# Substitutions in a minibinder against a RelE/ParE family toxin

The target was a type II toxin-antitoxin system RelE/ParE family toxin from Acidobacteriota.

Target sequence: MSKPVIPRVLAEDDLDRARDHYLATAGTDVAVDFLHDFEKAVTLISRFPETGSPKYGYEPSLAGIRFWPLKKFPFLIFYIETEHQIDVWRVMHSNMDITAGLHDPDSLP

Starting binder: MKTPSEKLALAQRFYPEAAERAEAIVKAEGLKVEFILTFAYIDDNGDAMVRVRVYYTDKSGKSLKARRFEFEVDRETDTIKLVKIAN

Predicted structure:
Amino acid sequence: MSKPVIPRVLAEDDLDRARDHYLATAGTDVAVDFLHDFEKAVTLISRFPETGSPKYGYEPSLAGIRFWPLKKFPFLIFYIETEHQIDVWRVMHSNMDITAGLHDPDSLP
Amino acid sequence: MKTPSEKLALAQRFYPEAAERAEAIVKAEGLKVEFILTFAYIDDNGDAMVRVRVYYTDKSGKSLKARRFEFEVDRETDTIKLVKIAN
């Protein structure tokens, strides 16, 4: 079956910030649609974790990291597959300086 | 003894019950549930857990908040126990 996906605390904080952003700028329906888009992406990551891009996995502290872009919103899910589960590290806006953002938890537009 | 994969498969079987129980708690407070995310994981003690994040609005409709529920899976009784609620 699919491998379970669990967001770490920082990724939950990222989701909260994105939710608040869309709530403030576009209303409840868009904020909920963002969460739905996240859930769909997580479902795909759970089934096909090796499909995500390994682009940022060159540093030792980031070894094994992959990312998966959301379909409807300009966000990237950064995750690492372990033996039994998949940990989501961050959920970051795609136009951020990703390398800087992976080392700075406050980098959300 | 069950492997971590077997523990997690059991935890995933509880997604509907965990979501239903968490949703009921939020609705009992008179809040409108908008969305629910459910996850399974192995905690630091090696125990299987189910996490539910319930997203809800209040009467004003101007906030969308999340409440997190943590359920511990009891393999001996094939049940879940709510062990933590956080805002």

All structures and changes in binding described here were predicted by computation, and none was measured.

## The first helix, the loop and the first strand

In step 1, L8N/L64Y gave a large loss in predicted affinity against the starting design. In the binder's first helix, N8 traded leucine's nonpolar contact with target H84 for a hydrogen bond to its backbone, and binder S5 lost its own bond to H84. In the loop, Y64 kept target R19 and L23 but gave up A31. Either change could have been responsible.

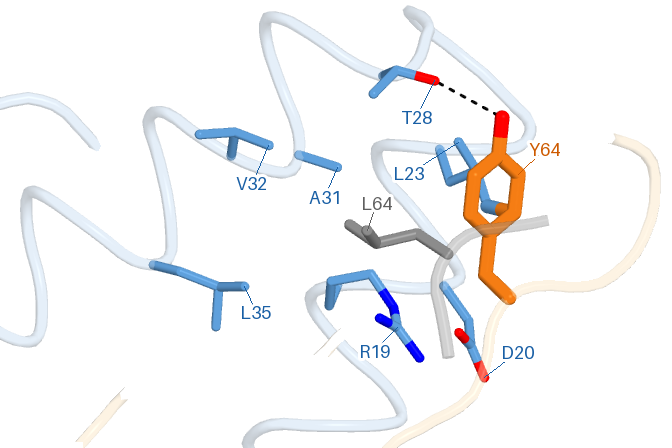
L64Y beside target R19, L23 and A31, with the old side chain in gray, the new one in orange and target residues in blue. Dashes in these pictures mark polar contacts in a single prediction; the description keeps to bonds found in a majority of the models.

Step 2 examined F35Y/A40N, and computed binding fell far below that of the incumbent, still the starting design. Y35, in the first strand, retained phenylalanine's contacts with target V32, L35, H36 and E39 and added hydrogen bonds to the last two. Binder position 40 stayed at the fringe. These contacts did not explain the loss.

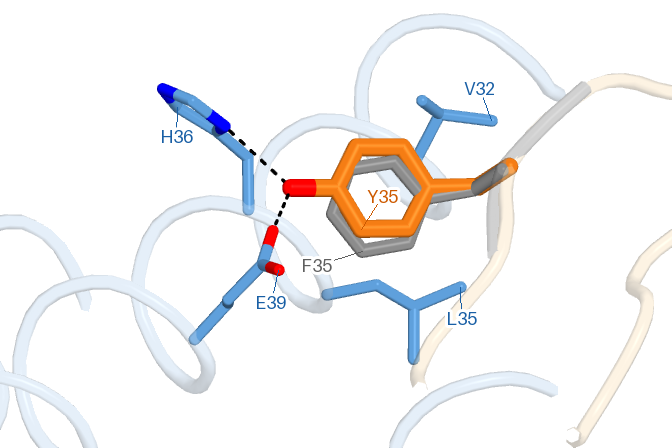
F35Y with target V32, L35, H36 and E39.

The predicted effect of Q12G/L64F in step 3 was unfavorable. F64 extended the loop's reach to target T28, V32 and L35, but G12 no longer touched target P4. Glycine also tends to destabilize helices, which may have offset any benefit from the larger ring.

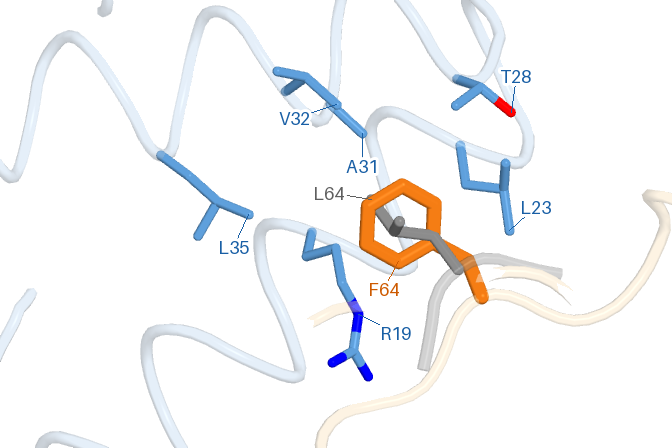
L64F among target R19, L23, T28, A31, V32 and L35.

With F35K/E70D in step 4, the binder's modelled hold tightened. K35 still lay against target L35, H36 and E39, and it added a hydrogen bond to H36 and a salt bridge to E39. It left target V32, which binder E34 now met. Lysine's long nonpolar stem and charged tip plausibly suited this mixed surface. Binder position 70 made no lasting contact before or after, although its contribution was not isolated. This variant became the incumbent.

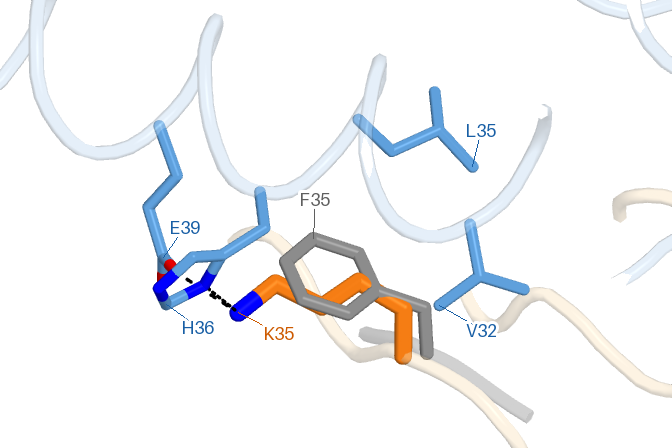
F35K with target V32, L35, H36 and E39.

In step 5, L64D/A66Y was predicted to bind far less avidly, and the complex could not be modelled reliably. Binder L64 had rested on target R19, L23, A31 and V32, a largely nonpolar patch where a carboxylate would probably be costly to bury. The bulk of Y66 in the third strand, where alanine had only grazed target R19, may also have interfered.

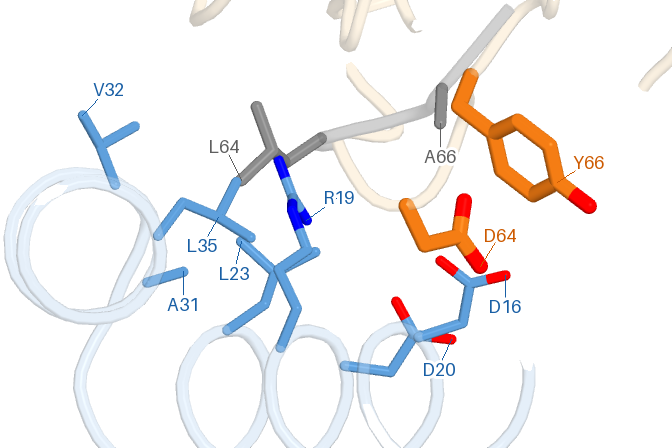
L64D/A66Y near target D16, R19, L23, A31 and V32.

## The strands and their neighbors

Step 6, F39V/I42V, produced a large drop in predicted affinity. Binder F39 had spanned target V5, I6 and P7, whereas valine reached only I6. The backbone hydrogen bond from binder position 42 to target Q85 also disappeared. Smaller side chains seemed to leave this part of the first strand poorly seated.

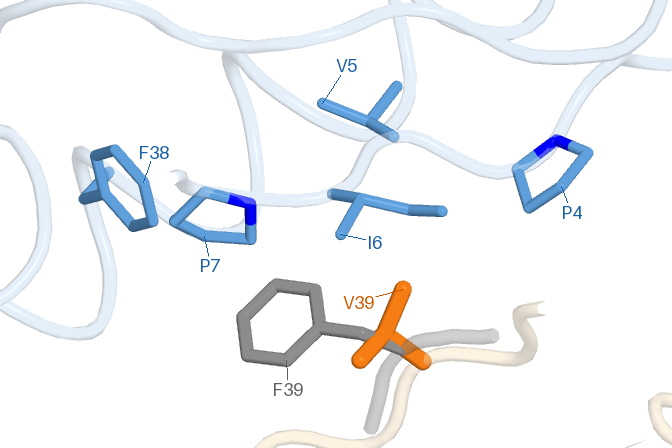
F39V beside target V5, I6 and P7.

For L37Y/K62F in step 7, modelled binding was far weaker than the incumbent's. Y37 kept leucine's contacts with target F38 and E39 and added a hydrogen bond to the backbone of target L35, while F62 remained peripheral. Elsewhere, the bond from binder I42 to target Q85 and the salt bridge from binder R68 to target E12 were lost. The larger residue at 37 may have shifted the sheet.

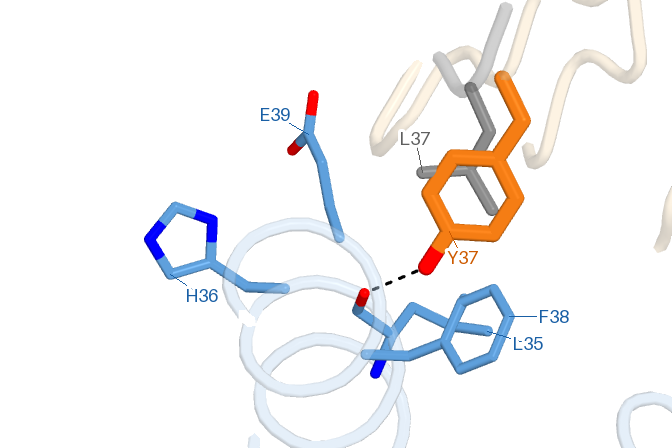
L37Y with target L35, F38 and E39.

P4H/L37T, in step 8, had a strongly unfavorable computed effect and yielded no dependable binding arrangement. Binder P4 had touched target H84, and binder L37 had lain against target F38 and E39. A short, polar threonine would be expected to cover F38 poorly, but the histidine could also have contributed.

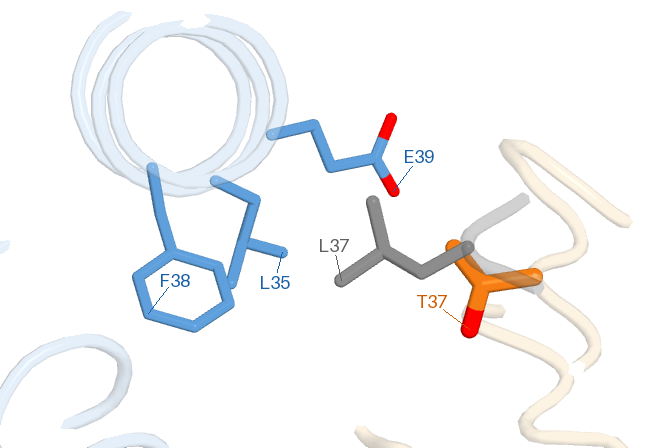
L37T near target L35, F38 and E39.

With A40R/K65S in step 9, the predicted hold was about unchanged, and the incumbent was kept. R40 reached target P4, which alanine had only skirted, while binder Q12 lost its contact there, perhaps an even exchange. Binder position 65 remained marginal to target R19.

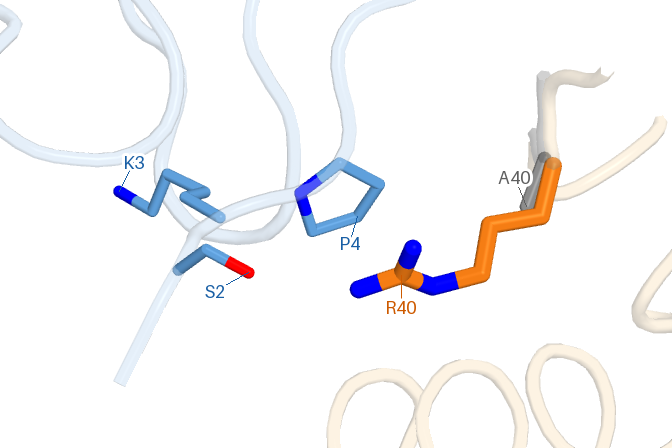
A40R beside target S2, K3 and P4.

In step 10, Q12R/A66D was expected to bind less avidly. R12 kept target P4 and added hydrogen bonds to target S2. D66 formed a salt bridge with target R19 but sat near the like charge of target D16. Binder R68 switched from target E12 to D16, and binder I42 lost its bond to target Q85. The new polar contacts apparently did not repay these disturbances.

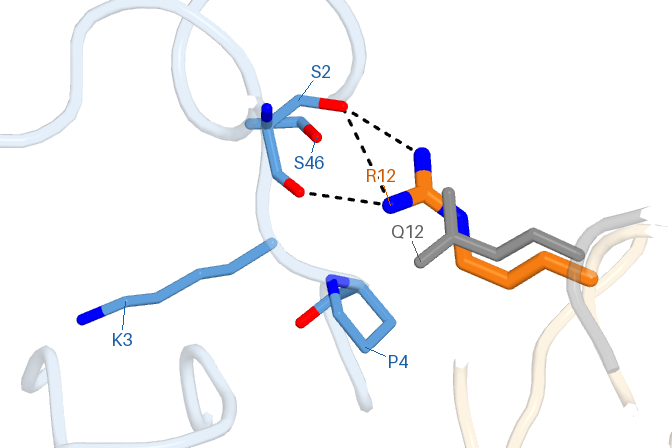
Q12R with target S2, K3 and P4.

Step 11, L8F/K35I, brought a large loss of predicted affinity. I35 still touched target L35 and H36 but could form neither the hydrogen bond to H36 nor the salt bridge to E39. F8 contacted target Q85 in place of H84, and binder I42 again lost its bond to Q85. The result was consistent with a preference for lysine at 35, though F8 may have shared the cost.

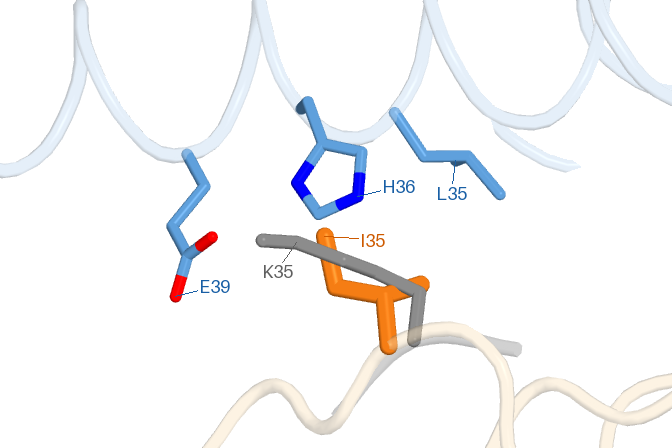
K35I with target L35, H36 and E39.

## The edges and the second strand

Step 12 examined S5D/A66V, and computed binding improved on the incumbent. D5, in the first helix, preserved serine's hydrogen bond to target H84 and also nestled against that residue. V66 only brushed target D16 and R19, and binder R53 regained a close contact with target E12. Aspartate suits a histidine partner and valine favors strands, so either could have helped. Both were carried forward in the new incumbent.

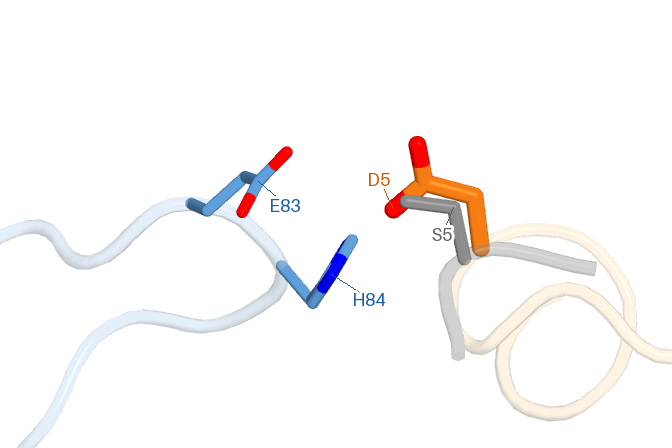
S5D beside target E83 and H84.

The predicted effect of K59E/S63N in step 13 was essentially null, and the incumbent stood. Binder position 59 stayed clear of the target and position 63 only skimmed target L23, which probably explained why these loop positions tolerated even a charge reversal.

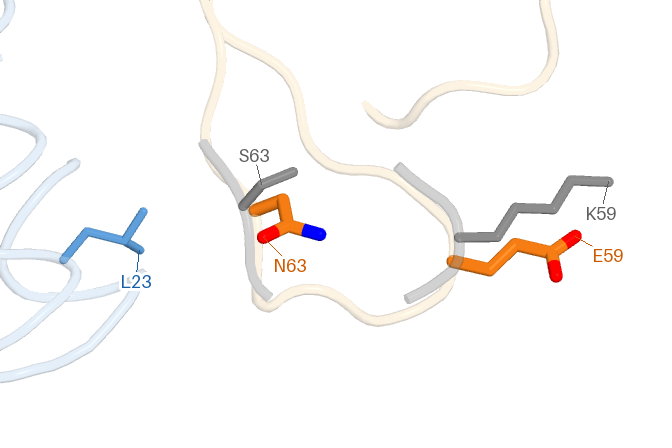
K59E/S63N with target L23.

With R53L/Y55A in step 14, the modelled hold loosened greatly, and the binder could not be placed with confidence. In the second strand, R53 had formed salt bridges with target E12 and D16, and Y55 had leaned on target R19 and L35. Leucine could not pair with the acids and alanine lacked the ring's reach, so both losses plausibly mattered.

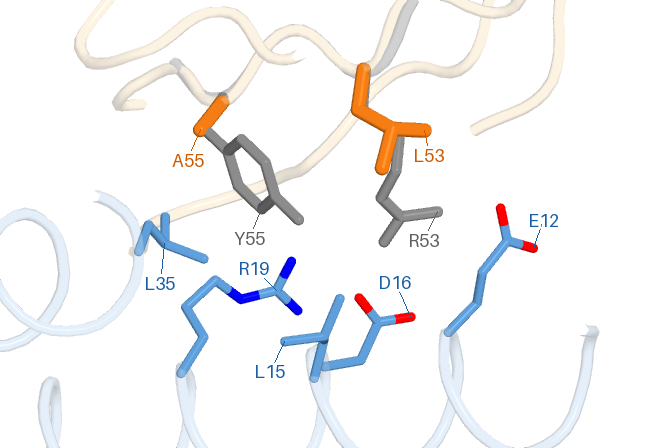
R53L/Y55A laid onto the earlier design's pose, with target E12, D16, R19 and L35.

In step 15, F39Y/L64H was predicted to bind far less avidly, again without a trustworthy model of the complex. Binder F39 had occupied a nonpolar site formed by target V5, I6, P7 and F38, while binder L64 had covered target R19, L23, A31 and V32 and made a backbone hydrogen bond to R19. Both substitutions introduced polar groups at mostly nonpolar sites, a possible cause of the loss.

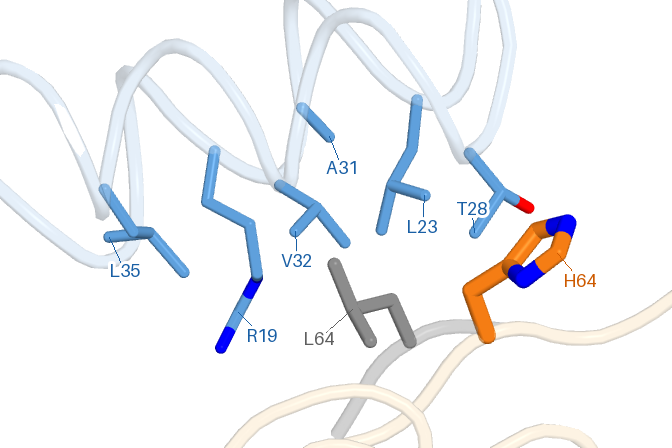
L64H near target R19, L23, A31 and V32.

Step 16, D5E/L64M, gave approximate parity in predicted affinity and was not carried forward. E5 reproduced aspartate's interactions with target H84. M64 kept only its side-chain contact with target R19, so leucine's wider footprint did not appear essential with this flexible, nonpolar replacement.

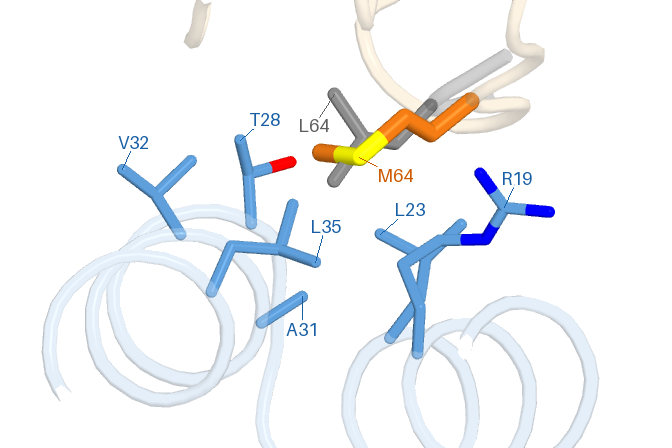
L64M with target R19, L23, A31 and V32.

## The helix and sheet around target H84, I6 and R19

For L8W/Y15R in step 17, modelled binding was weaker than the incumbent's. W8 kept target P4 and H84, added Q85 and formed a hydrogen bond to the H84 backbone, but binder D5 lost its bond to H84. R15 gave up tyrosine's faint contact with target P4. As with asparagine and phenylalanine, replacing binder L8 coincided with the loss of a neighbor's hydrogen bond, suggesting that leucine fitted this corner better.

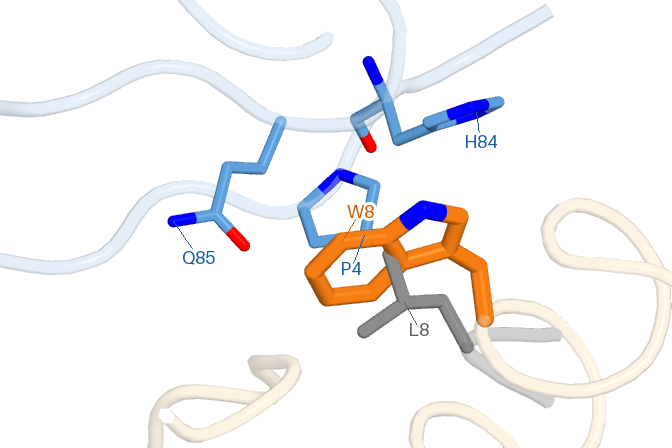
L8W among target P4, H84 and Q85.

P4I/Y41F, in step 18, had no appreciable computed effect, and the incumbent was retained. Binder I4 touched target H84 as proline had, and F41 met target I6 as tyrosine had. The hydroxyl at 41 therefore seemed dispensable.

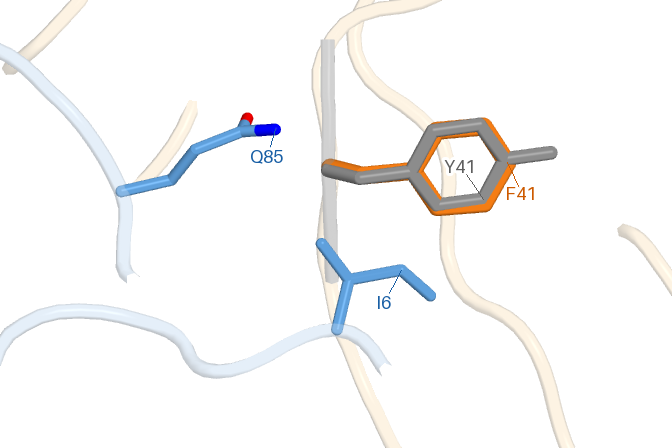
Y41F beside target I6 and Q85.

With D5H/Y55I in step 19, the predicted hold loosened. H5 lost the hydrogen bond to target H84 and scarcely reached it. I55 kept target L35 but not R19, while binder L37 lost target F38 and binder L64 lost target A31 and V32. The tyrosine ring may have helped to seat these neighbors, although its effect was not separated from that of H5.

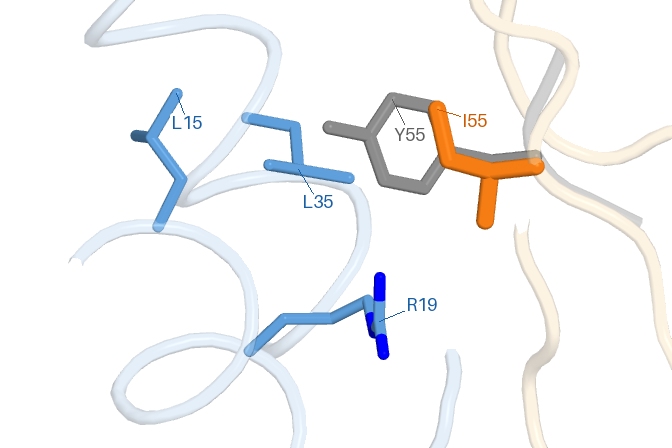
Y55I with target L15, R19 and L35.

## The complete interface

The best design was the incumbent from step 12, carrying S5D/F35K/A66V/E70D. It was predicted to bind better than the starting design, and its interface was modelled with confidence.

Final binder: MKTPDEKLALAQRFYPEAAERAEAIVKAEGLKVEKILTFAYIDDNGDAMVRVRVYYTDKSGKSLKVRRFDFEVDRETDTIKLVKIAN

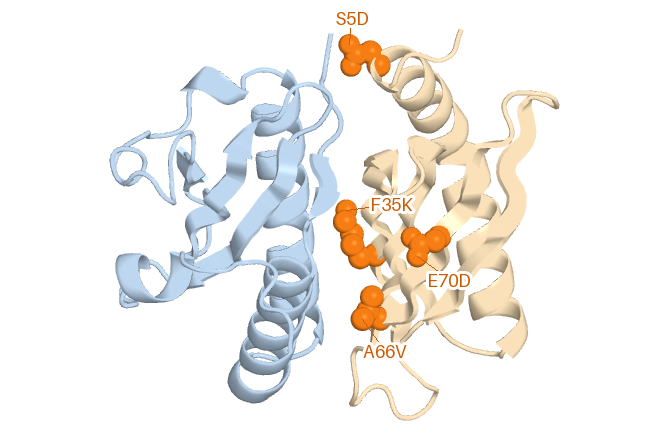
The whole final complex, with the target in pale blue, the binder in pale orange and side chains that differ from the start as orange spheres.

Because substitutions came in pairs, the preferences at individual positions remained inferences. The predictions favored a nonpolar core of binder L37 against target F38, binder F39 against target V5, I6, P7 and F38, and an aromatic ring at binder 41 against target I6. They also favored Y55 against target R19 and L35, and leucine or methionine at binder 64 near target R19.

Around that core, the favored designs matched the target's polar groups. Binder K35 met target H36 and E39, and binder R53 met target E12 and D16, supported at E12 by binder R51 and R68, which were never varied. An acidic residue at binder 5 and leucine at 8 served target H84, while the backbone of binder I42 bonded to target Q85.

The predictions weighed against shrinking binder 37, 39 or 55, placing rings at 8 or 64, introducing polar groups at 37, 39 or 64, and removing the positive charge at 35 or 53. Added hydrogen bonds did not ensure better predicted binding, particularly when established contacts were lost as they formed.